The target is a TfoX/Sxy family protein from Pleionea.

Target sequence: MTKTSTMAPIESLRNLGPKSAQWLAAIDVYTYDDLQKLGPVTAYRLLQSAGYKVSLSLLYAMYGALEDLVWNQLPQTTKDDLIAALNDQPSPFA

Starting nanobody, numbered sequentially like the target: QVQLQESGGGLVQAGGSLRLSCAASGSIGYIYLMGWYRQAPGKQRELVAHSLLGDLTEYADSVKGRFTISRDNAKNTVYLQMNSLKPEDTAVYYCNARSVSDYRPAENYWGQGTQVTVSS

Every structure and binding outcome here comes from computation, not from experiment.

## Mutant 1: positions 30, 32 and 58

Phenylalanine in place of Tyr30, tryptophan in place of Tyr32 and asparagine in place of Glu58 make a poorer predicted binder than the starting nanobody. Neither version settles into a reliable pose, so contacts cannot explain the difference. The starting design remains the current lead.

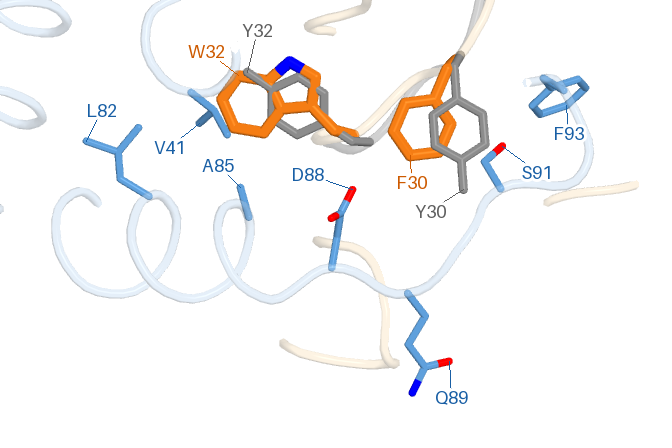
The Phe30 and Trp32 substitutions near target Val41, Gln89 and Phe93, with the old binder overlaid on the new pose, old side chains gray, new ones orange and target residues blue. Dashes in these pictures mark polar contacts in a single prediction; only those that persist from model to model count as bonds in the text.

## Mutant 2: position 33

Isoleucine in place of Leu33, in CDR1, leaves predicted binding about the same. The new side chain rests against target Phe93, a reasonable hydrophobic pairing, but the substitution is not kept.

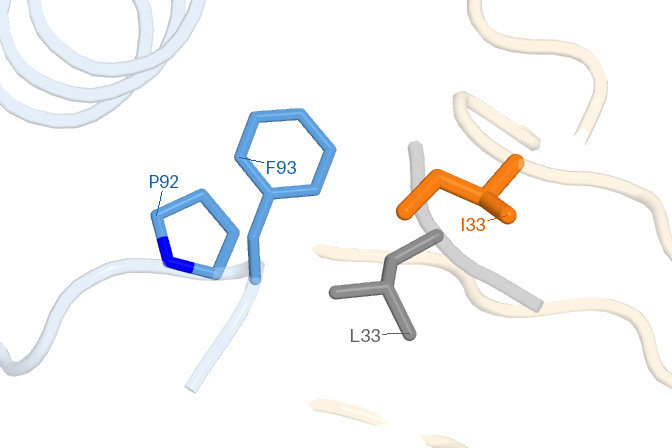
Isoleucine replacing Leu33, with target Pro92 and Phe93.

## Mutant 3: positions 30, 31 and 54

With phenylalanine in place of Tyr30, lysine in place of Ile31 and arginine in place of Gly54, the modelled interaction gets much stronger. A defined pose emerges. In CDR1, Phe30 lies against target Asp28 and Lys31 grazes target Leu38, while Arg54 in CDR2 forms a salt bridge with Asp28.

Charge pairing may help position the nanobody, but no substitution can be credited individually. All three carry forward in the new lead.

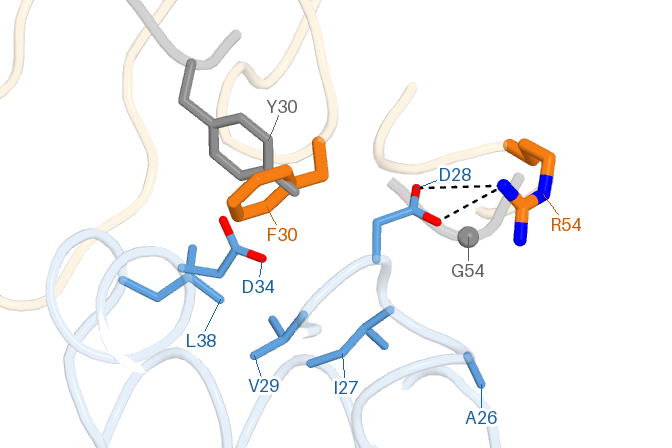
The Phe30 and Arg54 substitutions near target Ile27, Asp28 and Leu38, with the old binder overlaid.

## Mutant 4: position 100

Isoleucine in place of Val100, in CDR3, is computed to be roughly neutral. Valine only brushes target Leu38, Thr42 and Pro92, whereas the longer isoleucine packs against Thr42 and Leu46. Closer packing brings no clear predicted benefit here, and valine stays.

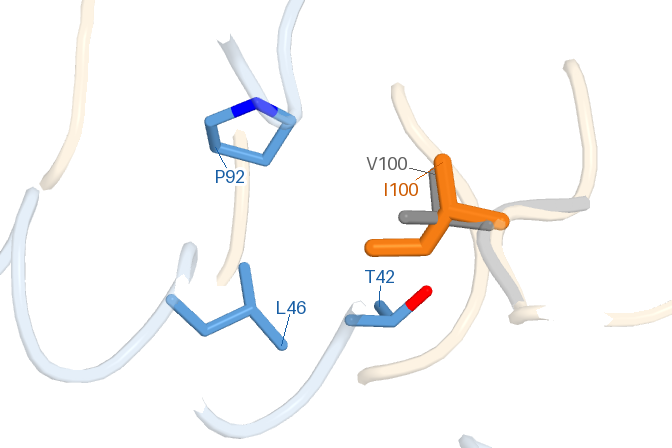
Isoleucine replacing Val100, with target Thr42, Leu46 and Pro92.

## Mutant 5: positions 31, 54 and 103

Phenylalanine in place of Lys31, histidine in place of Arg54 and glutamine in place of Tyr103 bring a large predicted loss. The pose becomes uncertain. Histidine, shorter and mostly neutral, is unlikely to reproduce the salt bridge to target Asp28. Glutamine lacks the ring of Tyr103, which lies on target Gly39 and hydrogen-bonds to the target's Gln36 backbone. Either could matter, as could added bulk at 31.

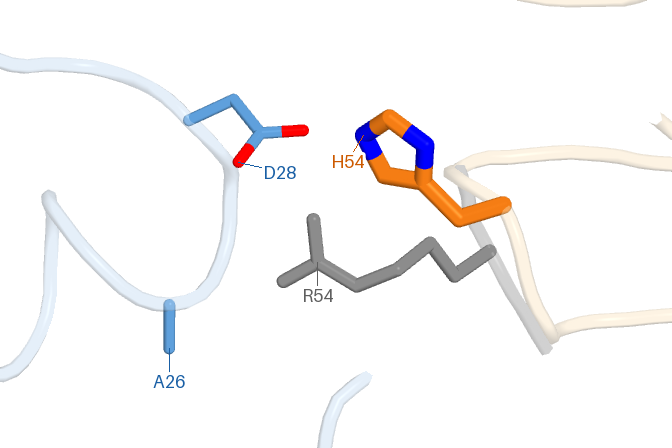
Histidine replacing Arg54, overlaid on the earlier pose near target Ala26 and Asp28.

## Mutant 6: position 30

Aspartate in place of Phe30 is expected to reduce affinity sharply. In the current lead the ring sits against target Asp28, and the mutant has no dependable pose. Losing that packing while bringing like charges together is a plausible cause.

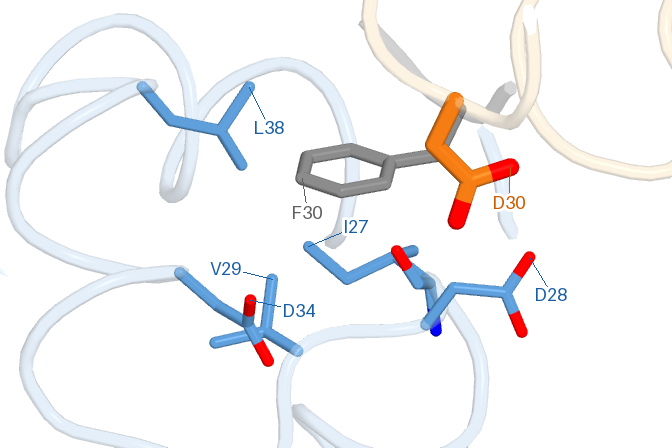
Aspartate replacing Phe30, overlaid on the earlier pose near target Asp28 and Asp34.

## Mutant 7: positions 30, 53 and 98

Tryptophan in place of Phe30, isoleucine in place of Leu53 and asparagine in place of Arg98 are together computed to be highly unfavorable. No clear pose survives. The original residues touch separate parts of the target: Phe30 meets Asp28, Leu53 meets Ile27, and Arg98 hydrogen-bonds to the backbone of Phe93 and Ala94. Asparagine probably lacks that reach, though its share of the loss is unknown.

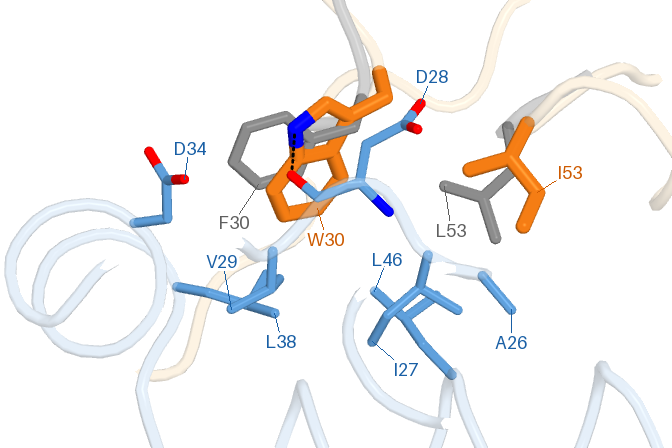
The Trp30 and Ile53 substitutions, with target Ile27, Asp28 and Leu46.

## Mutant 8: positions 31, 100 and 106

Isoleucine in place of Lys31, serine in place of Val100 and proline in place of Ala106 yield a much poorer predicted binder. Ile31 loses lysine's light touch on target Leu38. Ser100 hydrogen-bonds to target Thr42 and the Leu38 backbone, and Pro106 reaches target Gln89.

The pose shifts, bringing binder Tyr32 against target Thr42 and Pro92, and binder Arg98 against Phe93. Meanwhile, binder Phe30, Leu52 and Leu56 leave target Asp28, Pro92 and Ser49, respectively. The new contacts apparently do not repay the lost packing.

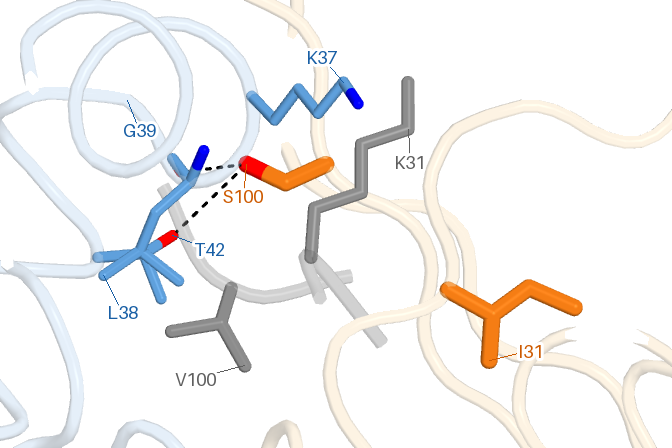
The Ser100 and Ile31 substitutions near target Leu38 and Thr42, with the old binder overlaid.

## Mutant 9: positions 52, 56 and 102

The modelled interaction gets far weaker with isoleucine in place of Leu52, isoleucine in place of Leu56 and glycine in place of Asp102. The nanobody no longer docks convincingly.

In the current lead, Leu52 packs against target Leu46, Pro92 and Phe93, and Leu56 against Ser49. Asp102 nestles against target Gly39 and Val41. Its backbone hydrogen-bonds to target Leu38 and Thr42, and its side chain to Thr42 and the backbone of Val41 and Thr42. Glycine cannot make those side-chain bonds, although the reshaped leucines may also contribute.

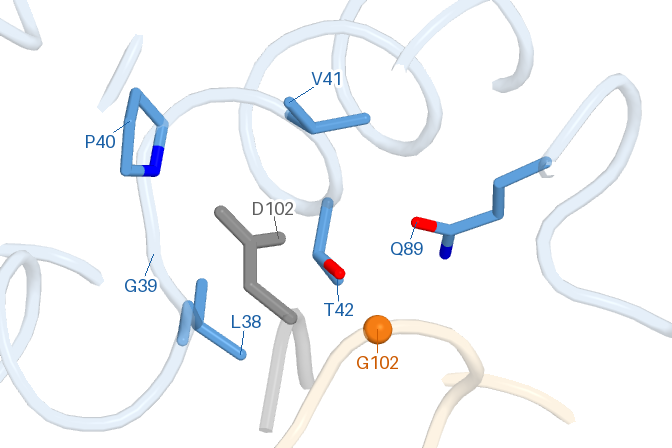
Glycine replacing Asp102, overlaid on the earlier pose near target Gly39, Val41 and Thr42.

## Mutant 10: positions 30, 33 and 102

Leucine in place of Phe30, phenylalanine in place of Leu33 and tyrosine in place of Asp102 produce a steep predicted loss, with no settled pose. Tyrosine seems ill suited to aspartate's close polar fit at target Val41 and Thr42. Altered packing against target Asp28 and Phe93 could add to the cost.

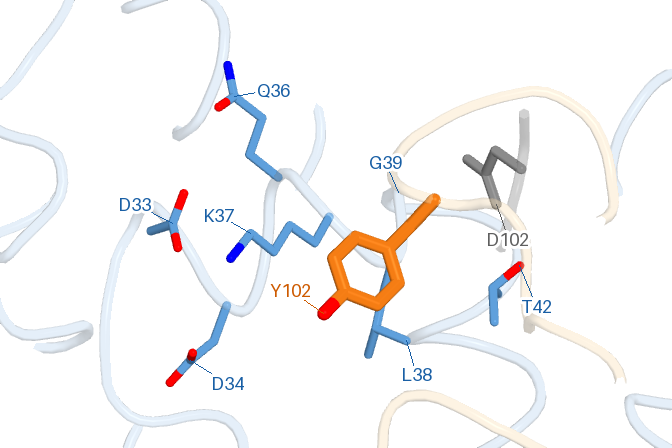
Tyrosine replacing Asp102, overlaid on the earlier pose near target Leu38, Gly39 and Thr42.

## Mutant 11: position 102

Serine in place of Asp102 is computed to be strongly unfavorable. This substitution alone is enough to unsettle the pose. Target Val41 and Thr42 lie at the start of a helix, where exposed backbone NH groups welcome a carboxylate. Serine is shorter and uncharged, and glycine and tyrosine also lack the carboxylate, so losing this helix cap would fit all three results.

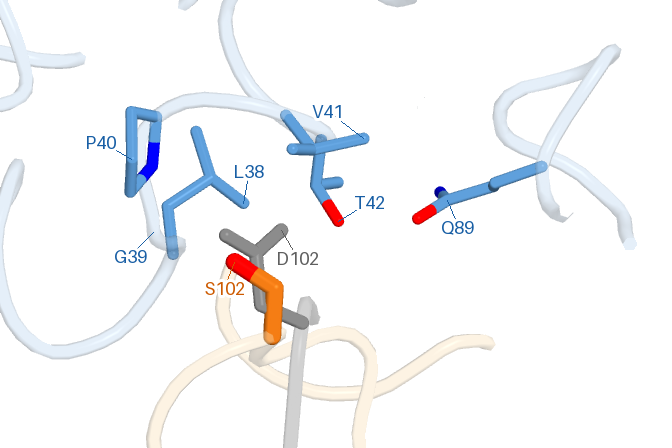
Serine replacing Asp102, with target Pro40, Val41 and Thr42.

## Mutant 12: position 101

Tyrosine in place of Ser101 makes a far poorer predicted binder. Serine fits against target Leu38 while its backbone hydrogen-bonds to target Thr42. The mutant's pose is unresolved, perhaps because a large ring disturbs this snug stretch of CDR3.

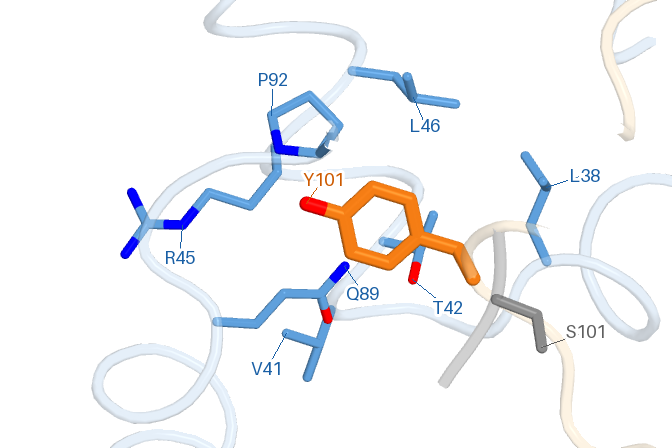
Tyrosine replacing Ser101, overlaid on the earlier pose near target Leu38, Thr42 and Leu46.

## Mutant 13: position 33

Isoleucine in place of Leu33, now in the current lead, is expected to enhance affinity. Both side chains pack against target Phe93, but binder Leu56 now joins them there. Binder Leu53 leaves target Ile27, and the salt bridge from binder Arg54 to target Asp28 disappears.

Better enclosure of Phe93 may outweigh those losses. The same substitution made little difference in mutant 2, so its value appears to depend on the surrounding design. This mutant becomes the lead.

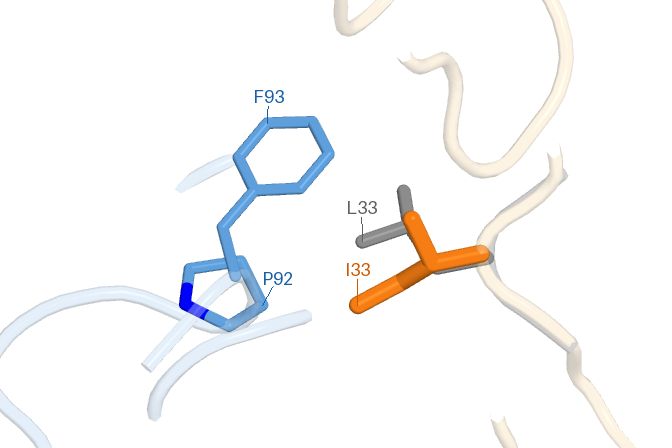
Isoleucine replacing Leu33, with target Pro92 and Phe93.

## Mutant 14: position 104

With asparagine in place of Arg104, the modelled interaction gets much weaker. Arginine only skims target Ala94, and asparagine makes no lasting contact. The larger changes lie nearby: binder Ser101 trades its contacts with target Leu38 and Thr42 for a hydrogen bond to the Lys37 backbone, and binder Tyr103 loses its bond to target Gln36. Arg104 may therefore help hold CDR3 in shape.

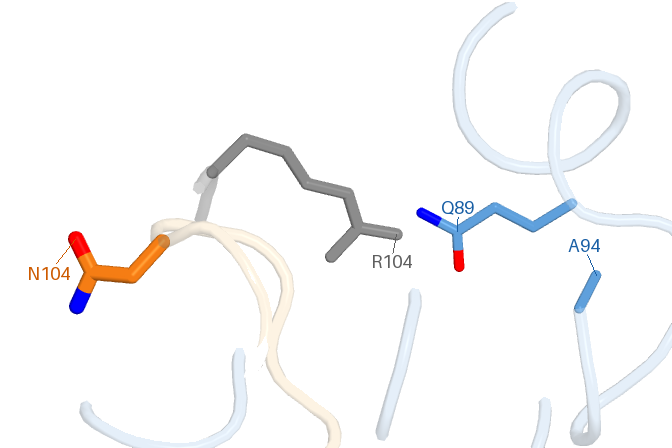
Asparagine replacing Arg104, with target Gln89 and Ala94.

## Mutant 15: position 52

Lysine in place of Leu52 gives a heavy predicted loss and leaves the pose in doubt. Leucine sits among target Leu46, Pro92 and Phe93. This hydrophobic patch offers a charge no partner, and it probably needs leucine's shape too.

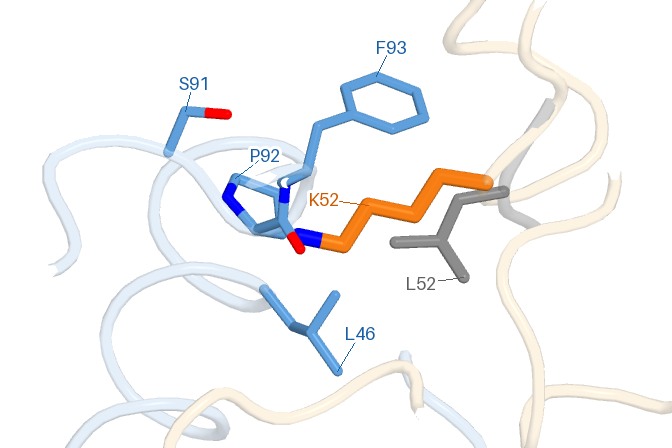
Lysine replacing Leu52, overlaid on the earlier pose near target Leu46, Pro92 and Phe93.

## Mutant 16: positions 33, 58 and 101

Valine in place of Ile33, lysine in place of Glu58 and alanine in place of Ser101 are expected to reduce affinity greatly. No trustworthy pose remains. Ile33 and Glu58 both pack against target Phe93, and the substitutions shrink one and reverse the other's charge. Alanine removes serine's hydroxyl beside target Leu38. Their effects cannot be separated.

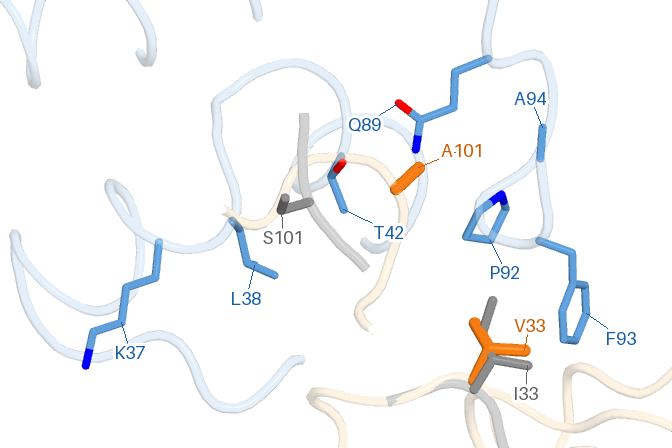
The Ala101 and Val33 substitutions, overlaid on the earlier pose near target Leu38, Thr42 and Phe93.

## Mutant 17: position 51

Phenylalanine in place of Ser51, in CDR2, is computed to be very unfavorable. Either residue has only slight contact with target Phe93, but binder Leu52 now loses target Leu46 and Pro92, and binder Leu56 loses Phe93. The ring probably distorts the loop. Binder Phe30 gains target Asp34, Leu53 regains target Ile27, and the Arg54 salt bridge returns, evidently without compensating.

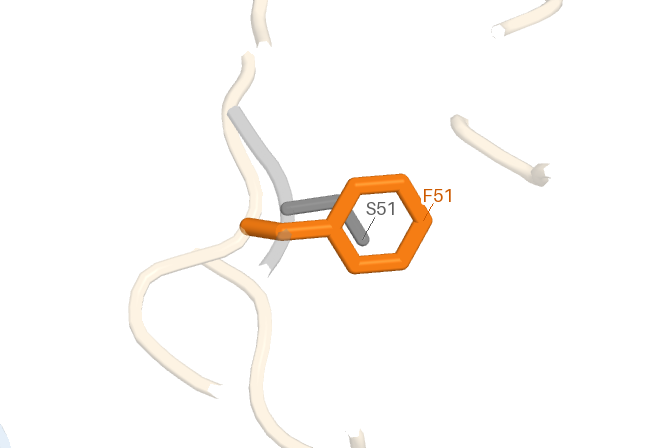
Phenylalanine replacing Ser51, with the old binder overlaid and no target residue close enough to draw.

## What this target wants

The best design is mutant 13, carrying Phe30, Lys31, Ile33 and Arg54. It is a far better predicted binder than the start, with moderate confidence in its interface.

Final sequence: QVQLQESGGGLVQAGGSLRLSCAASGSIGFKYIMGWYRQAPGKQRELVAHSLLRDLTEYADSVKGRFTISRDNAKNTVYLQMNSLKPEDTAVYYCNARSVSDYRPAENYWGQGTQVTVSS

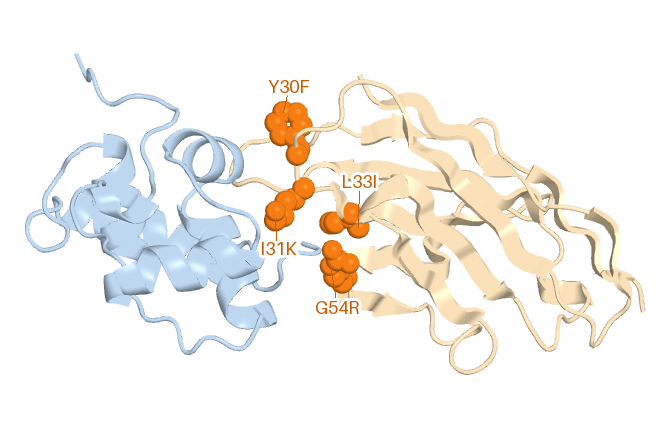
The final complex, with the target pale blue, the binder pale orange and side chains that differ from the start as orange spheres.

The predictions favor two anchors. One is CDR3 against target residues 36 to 42, with a carboxylate at binder position 102 capping the helix, a small serine at 101 and tyrosine at 103. Position 100 accepts valine or isoleucine, and Arg104 appears to support the loop.

The other surrounds target Phe93 and neighboring Pro92 and Leu46. It favors aliphatic side chains at binder positions 33, 52 and 56, with His50 and Glu58 also packing against Phe93 and Arg98 bonding to its backbone.

The predictions argue against an acid at binder position 30, a large ring at 51 or 101, lysine at 52, and replacing Asp102 or Arg104. They also favor preserving both anchors over gaining a salt bridge to target Asp28.